# Minibinder design against a bacterial helix-turn-helix regulator

A phenylalanine ends the chain of the target, a bacterial helix-turn-helix transcriptional regulator, placing an aromatic ring in a loop beside a largely hydrophobic helical surface. The sequence used may be just one domain of the protein. All structures and binding outcomes here come from computation, and none has been measured.

Target sequence: MKRADQIKSLFGQRVKQLRLQAGMSQEAFADKCGLDRTYISGIERGVRNPTLEVINTIANGLNVKLDVLFQF

Starting minibinder, 77 residues: MEEEEEEGEASEENRREVRRIIRKSLERVDRYMEENGGGASDEVKEVKEALEDLLDDNLDNALAIFGALHEVKEIVR

Predicted structure:
Amino acid sequence: MKRADQIKSLFGQRVKQLRLQAGMSQEAFADKCGLDRTYISGIERGVRNPTLEVINTIANGLNVKLDVLFQF
Amino acid sequence: MEEEEEEGEASEENRREVRRIIRKSLERVDRYMEENGGGASDEVKEVKEALEDLLDDNLDNALAIFGALHEVKEIVR
């Protein structure tokens, strides 16, 4: 059984991994995405449930395609 | 509705891309079920049904999609 909080944590870890690989701070990444740093922090900590539009914005900020973000 | 002029086109492109990813994942699940004699476990049947339900929705639950795709990777190659 997969719980929603486990899914959020897995997604958040993926986002953090890709952000660190790109060498960006949370603040720089948030600025690039046009989002609040606190919101980015919440996503990475697995406490937010972002919409598909926000997830696409994150992918663009990481310079990856959606399929890369979804299939780790 | 579909005439929500501003962001509808970008959302449509995003939804189209995600539907393509889901459909590819369904193809992998179908192949897995065929290779296992059609007697797939309850886990495989559940993830297939979840993906089919997500295709019928407006893809409003993005992390549910993420979770289902992740589960396919855990079950099939």

Binder helix 1 runs past target L52, N56 and D67, while helix 3 lies across target L10, F11, F70 and F72. Each round makes one or more swaps in the baseline, the best binder design so far.

## The two contact helices

Round 1 tries A10S in helix 1, and the modelled interaction stays about the same. The alanine has no lasting contact with the target, and serine only grazes target N56, so its hydroxyl appears to add little. The starting design remains the baseline.

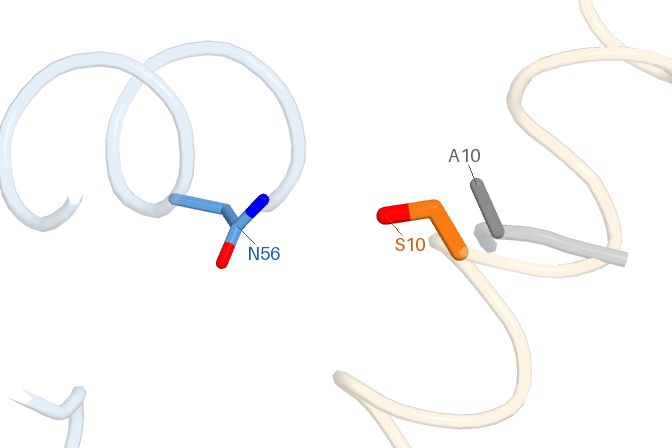
A10S near target N56, with the old side chain in gray, the new one in orange and target residues in blue. In every panel, a dashed line is a polar contact in that particular model; the text counts only contacts that most of the models share.

With N14Q/F66Y in round 2, predicted binding is essentially unchanged. The longer glutamine in helix 1 reaches target L52 and still touches N56, but loses the hydrogen bond to it. In helix 3, tyrosine keeps the ring against target L10, F11 and F70, although both it and binder H70 let go of target F72. Another aromatic seems tolerable at position 66, but neither swap is kept.

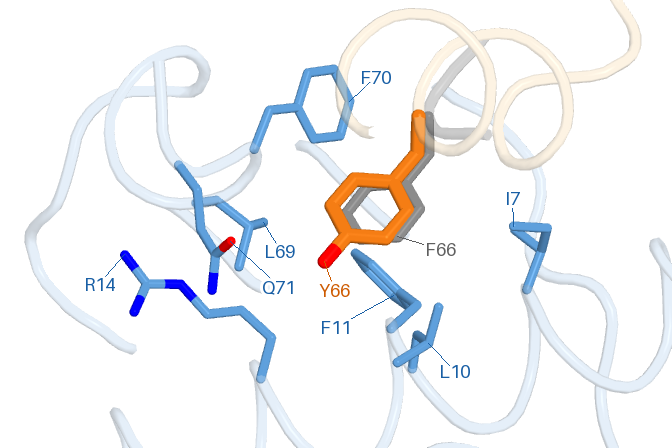
F66Y among target I7, L10, F11 and F70.

Round 3 brings S11N/I21S to helix 1, and the modelled interaction gets far weaker. In the baseline, binder S11 skims target E53 and binder I21 rests against target D67. The variant cannot be placed reliably, so its contacts are unknown. Trading a bulky hydrophobe for serine plausibly removes useful packing, though the swaps are not separated.

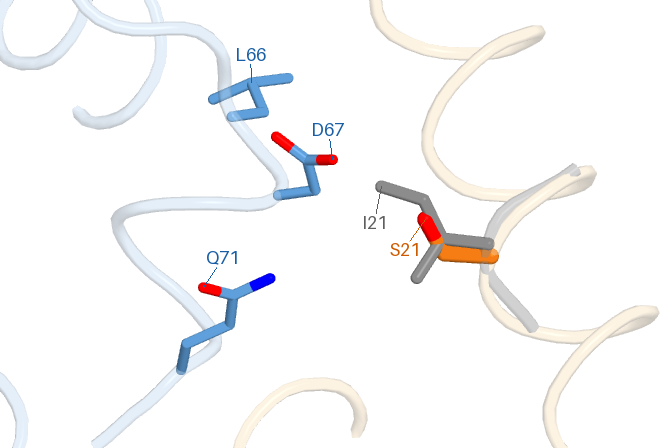
I21S beside target L66, D67 and Q71.

L69V, in round 4, leaves the modelled interaction level. This helix 3 leucine leans on target F70, which the shorter valine hardly reaches. That contact seems to contribute little in this design, and leucine stays.

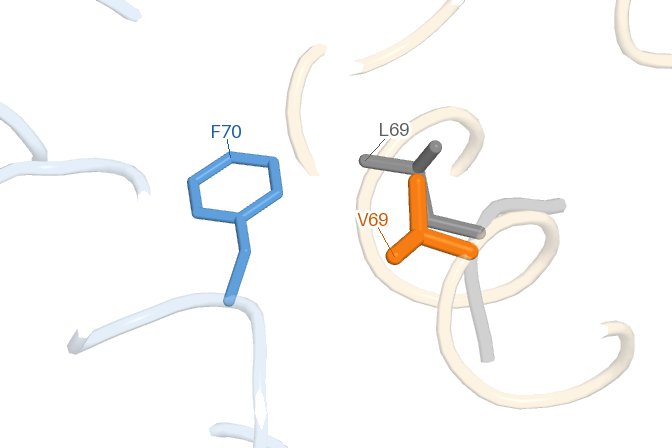
Binder swap L69V next to target F70.

In round 5, G67I weakens the modelled interaction. The glycine, also in helix 3, just brushes target I7, and no dependable bound arrangement emerges for the variant. A branched side chain may crowd a spot where the two proteins come close.

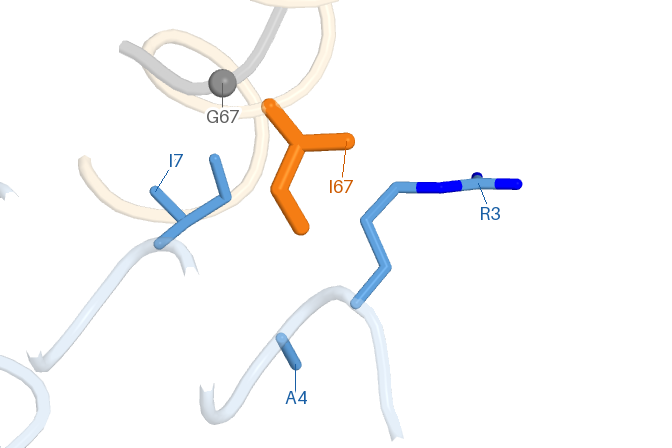
G67I with target R3, A4 and I7.

Round 6 combines E17T/L63M/H70Q, and the modelled interaction gets stronger. In helix 1, threonine removes a negative charge near target D67 and touches target L66. In helix 3, flexible methionine retains leucine's contacts with target K8 and F11 while exchanging N49 and P50 for I7.

Glutamine gives up histidine's packing against target L10 and F72 for a hydrogen bond to the backbone of target F70, and binder K73 gains one to the backbone of target Q71. Reduced repulsion, better fit and backbone bonding could each contribute. All three swaps enter the baseline.

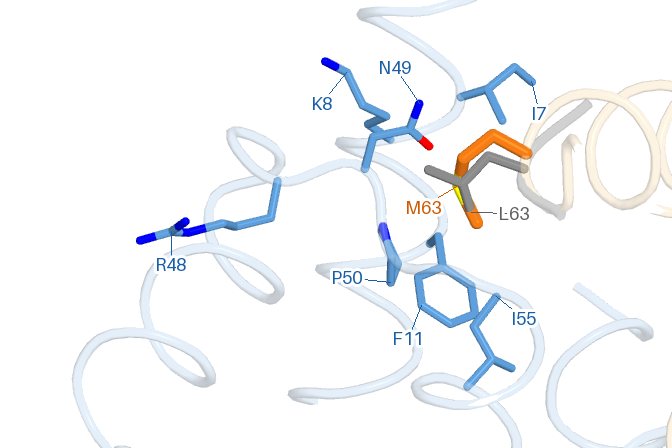
L63M amid target I7, K8, F11, N49 and P50.

## The target's chain ends and the interface rim

S25A in round 7 makes the modelled interaction stronger. Serine at this helix 1 position has no regular partner on the target, whereas alanine sits against target F72. Binder L69 and V72 also close around that ring, while binder F66 loses a contact with target I7. Removing the hydroxyl probably gives the ring a better nonpolar seat, and alanine also favors a helix. The swap is carried forward.

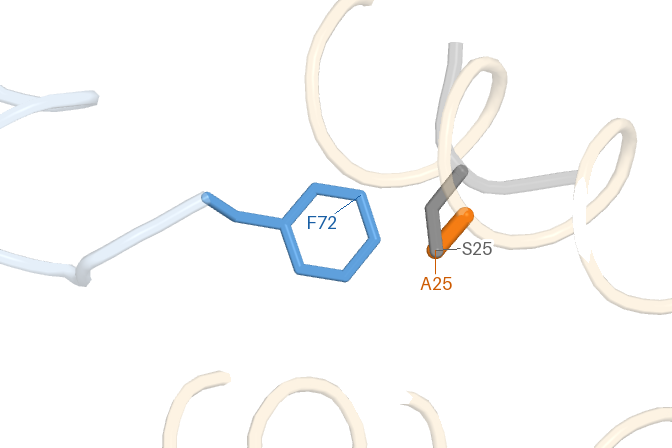
S25A beside target F72.

Round 8 puts E71R/K73R into helix 3, and the modelled interaction gets weaker. Binder position 71 has no persistent target contact before or after. At position 73, the hydrogen bond moves from the backbone of target Q71 to that of F72, and packing on Q71 disappears. Binder A25 and L69 lose target F72, and binder Q70 loses its backbone bond, losses that seem to outweigh a new contact between binder I65 and target F70. The pair is dropped.

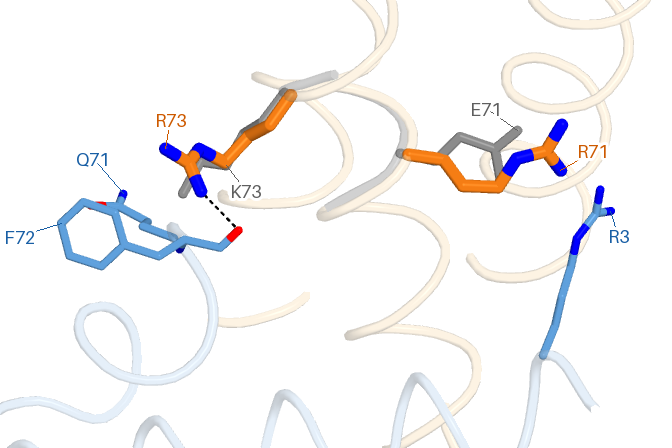
E71R/K73R with target R3, Q71 and F72.

Round 9 pairs N14V/K73R, giving a stronger modelled interaction. Valine lies against target N56, as the baseline asparagine does, by now without its original hydrogen bond. Arginine preserves lysine's bond to the target Q71 backbone and its packing on Q71 and F72, and binder K24 gains a bond to the target F72 backbone.

Valine may suit a position that now only packs, but neither swap is isolated. Since K73R appears in both a weaker and a stronger prediction, its companion swap evidently matters. This pair joins the baseline.

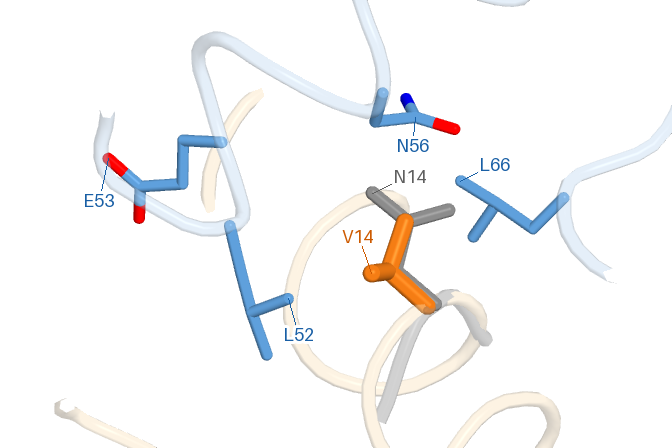
N14V near target L52, E53, N56 and L66.

After E13P/E74R in round 10, the modelled interaction is much as before. Neither residue at helix 1 position 13 engages the target. Arginine in helix 3 forfeits the salt bridge from binder E74 to target K2, and a hydrogen bond from binder S11 to target E53 also goes. These polar links may be worth little because water competes for them. The baseline stands.

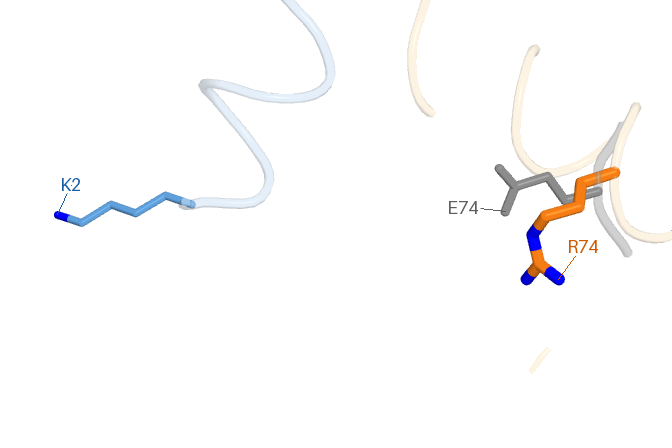
E74R near target K2.

Round 11 tests K24R in helix 1, with no appreciable change in predicted binding. Arginine keeps the bond to the target F72 backbone and adds a salt bridge to target D67, but no longer packs against F72. Gain and loss may cancel, and lysine is retained.

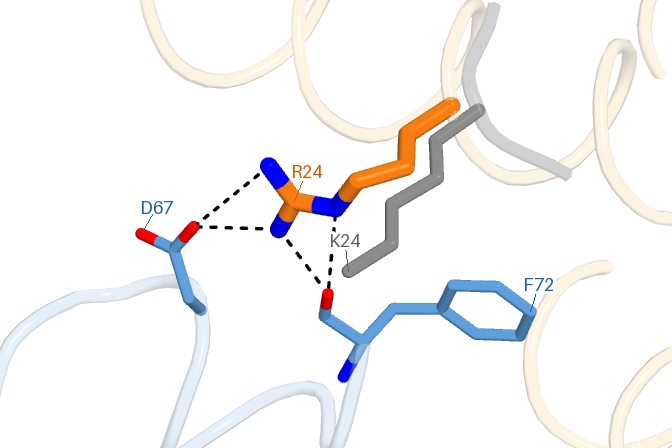
K24R with target D67 and F72.

A25L follows in round 12, and the modelled interaction becomes much weaker. Unlike alanine, leucine finds no stable contact with target F72. Binder K24 loses its backbone bond, binder L69 leaves the ring, and binder V18 parts from target L52. Binder F66 and Q70 now touch F72 instead. The likely reading is that leucine overfills the space that seats the ring.

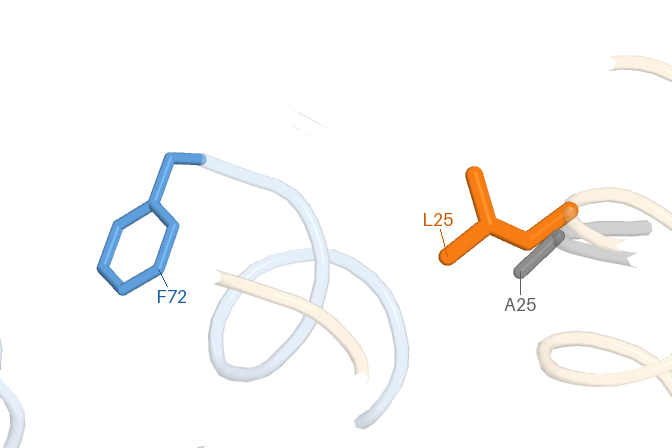
A25L next to target F72.

## The hydrophobic face of helix 3 and its flanks

Round 13 introduces M63E/F66M, and the modelled interaction weakens sharply. Binder M63 covers target I7, K8, F11 and, in this baseline, P50, whereas glutamate touches only target A4. Methionine at 66 keeps target F11 and F70, loses L10 and picks up I7 and F72. The binder shifts, breaking the K24 backbone bond and taking its A25 and L69 off target F72. A charge on a nonpolar patch and the loss of a ring are both plausible causes.

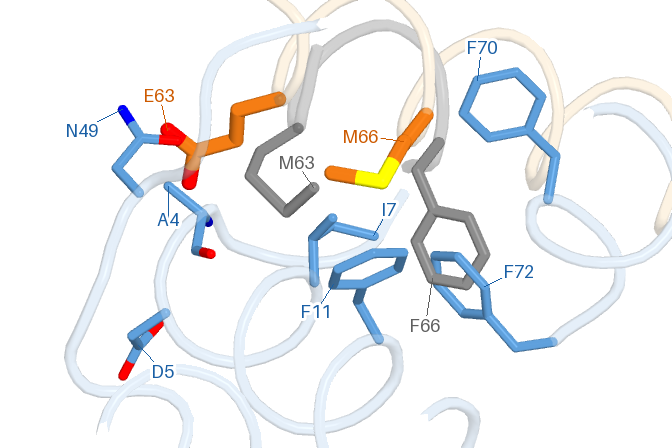
M63E/F66M among target A4, I7, F11, F70 and F72.

With L59F/F66Q/E74D, round 14 yields a far weaker modelled interaction. Phenylalanine in the binder loop makes fuller contact with target L52, while the shorter aspartate loses the target K2 salt bridge and merely grazes R3. Glutamine at 66 bonds to the backbone of target L69 and still touches F70, but abandons L10 and F11. Binder Q70 also loses its backbone bond. Because round 10 tolerates losing the salt bridge, the missing aromatic at 66 is the likelier cause, though it is not isolated.

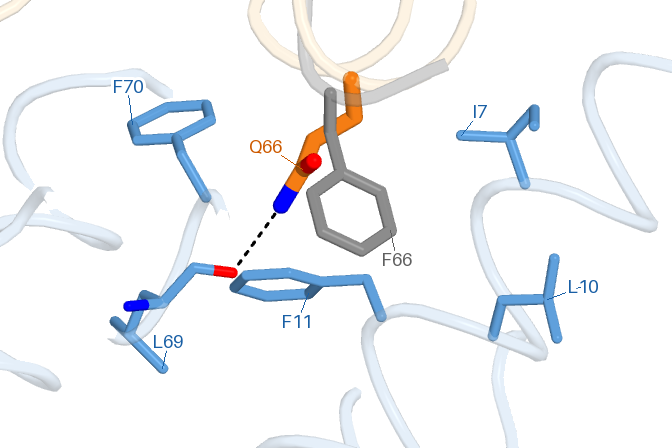
F66Q with target I7, L10, F11, L69 and F70.

Round 15 applies S11P/K24R to helix 1, and the modelled interaction holds steady. Proline removes the hydrogen bond to target E53, and arginine again exchanges packing on target F72 for a salt bridge to target D67. The trade still appears neutral, and neither swap is adopted.

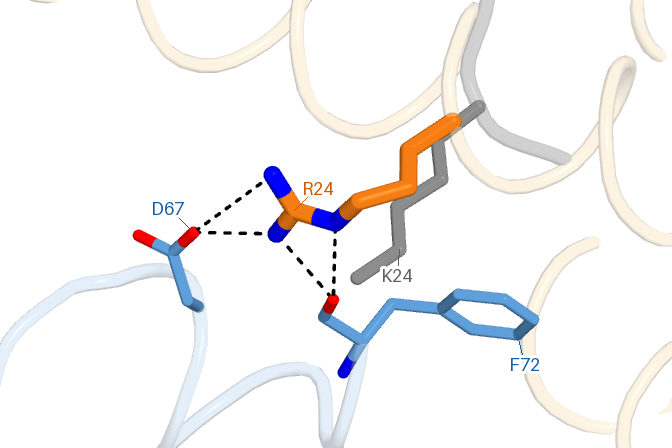
K24R beside target D67 and F72.

In round 16, F66V/R73M/E74Y makes the modelled interaction far weaker. Valine touches target I7, F70 and F72 but misses L10 and F11. Methionine and tyrosine make no lasting target contact, so the bond to the target Q71 backbone and the salt bridge to target K2 vanish. Binder K24 loses its bond to target F72, and binder A25 and L69 lose their packing there. Damage at both the hydrophobic patch and the target's tail could explain the drop.

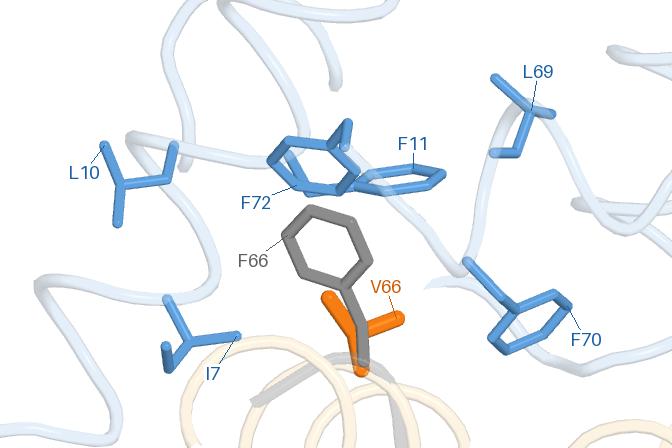
F66V among target I7, L10, F11, F70 and F72.

Round 17 takes S11P alone, and predicted binding scarcely moves. The hydrogen bond to target E53 goes, while binder A10 settles against target L52. That bond seems dispensable, and proline may be tolerated because it falls early in helix 1. Serine stays.

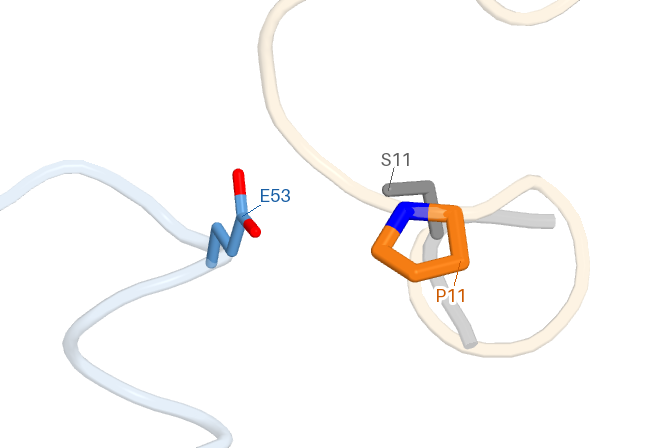
S11P near target E53.

## The whole interface

The best design is the baseline from round 9, carrying N14V/E17T/S25A/L63M/H70Q/K73R. Its modelled interaction is far stronger than the starting design's, and its interface is predicted with confidence.

Final sequence: MEEEEEEGEASEEVRRTVRRIIRKALERVDRYMEENGGGASDEVKEVKEALEDLLDDNLDNAMAIFGALQEVREIVR

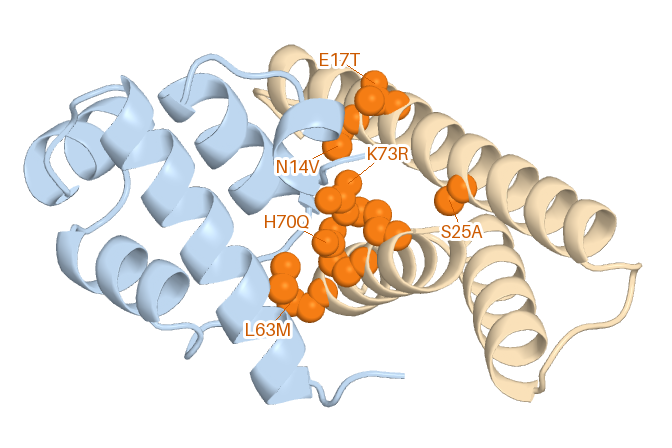
The final complex, with the target in pale blue, the binder in pale orange and side chains that differ from the start as orange spheres.

The predictions favor a binder that covers the patch formed by target I7, L10, F11 and F70, using a flexible hydrophobe at binder position 63 and an aromatic at 66. Every variant lacking that ring is predicted to bind far more weakly, although each carries other swaps too.

They also favor a nonpolar seat for target F72, made by binder A25, L69 and V72. Position 25 offers the cleanest evidence, with alanine preferred over both serine and leucine. Around the seat, long hydrogen bond donors at binder positions 24, 70 and 73 hold the backbone of the target's tail. Along helix 1, the favored design has uncharged V14, T17 and I21 against target N56, L66 and D67.

The predictions argue against bulk at binder positions 25 and 67 and, less directly, against acids at 17 and 63 or a small polar residue at 21. Peripheral links to target K2 and E53, or an added salt bridge to target D67, appear to make little difference to modelled binding.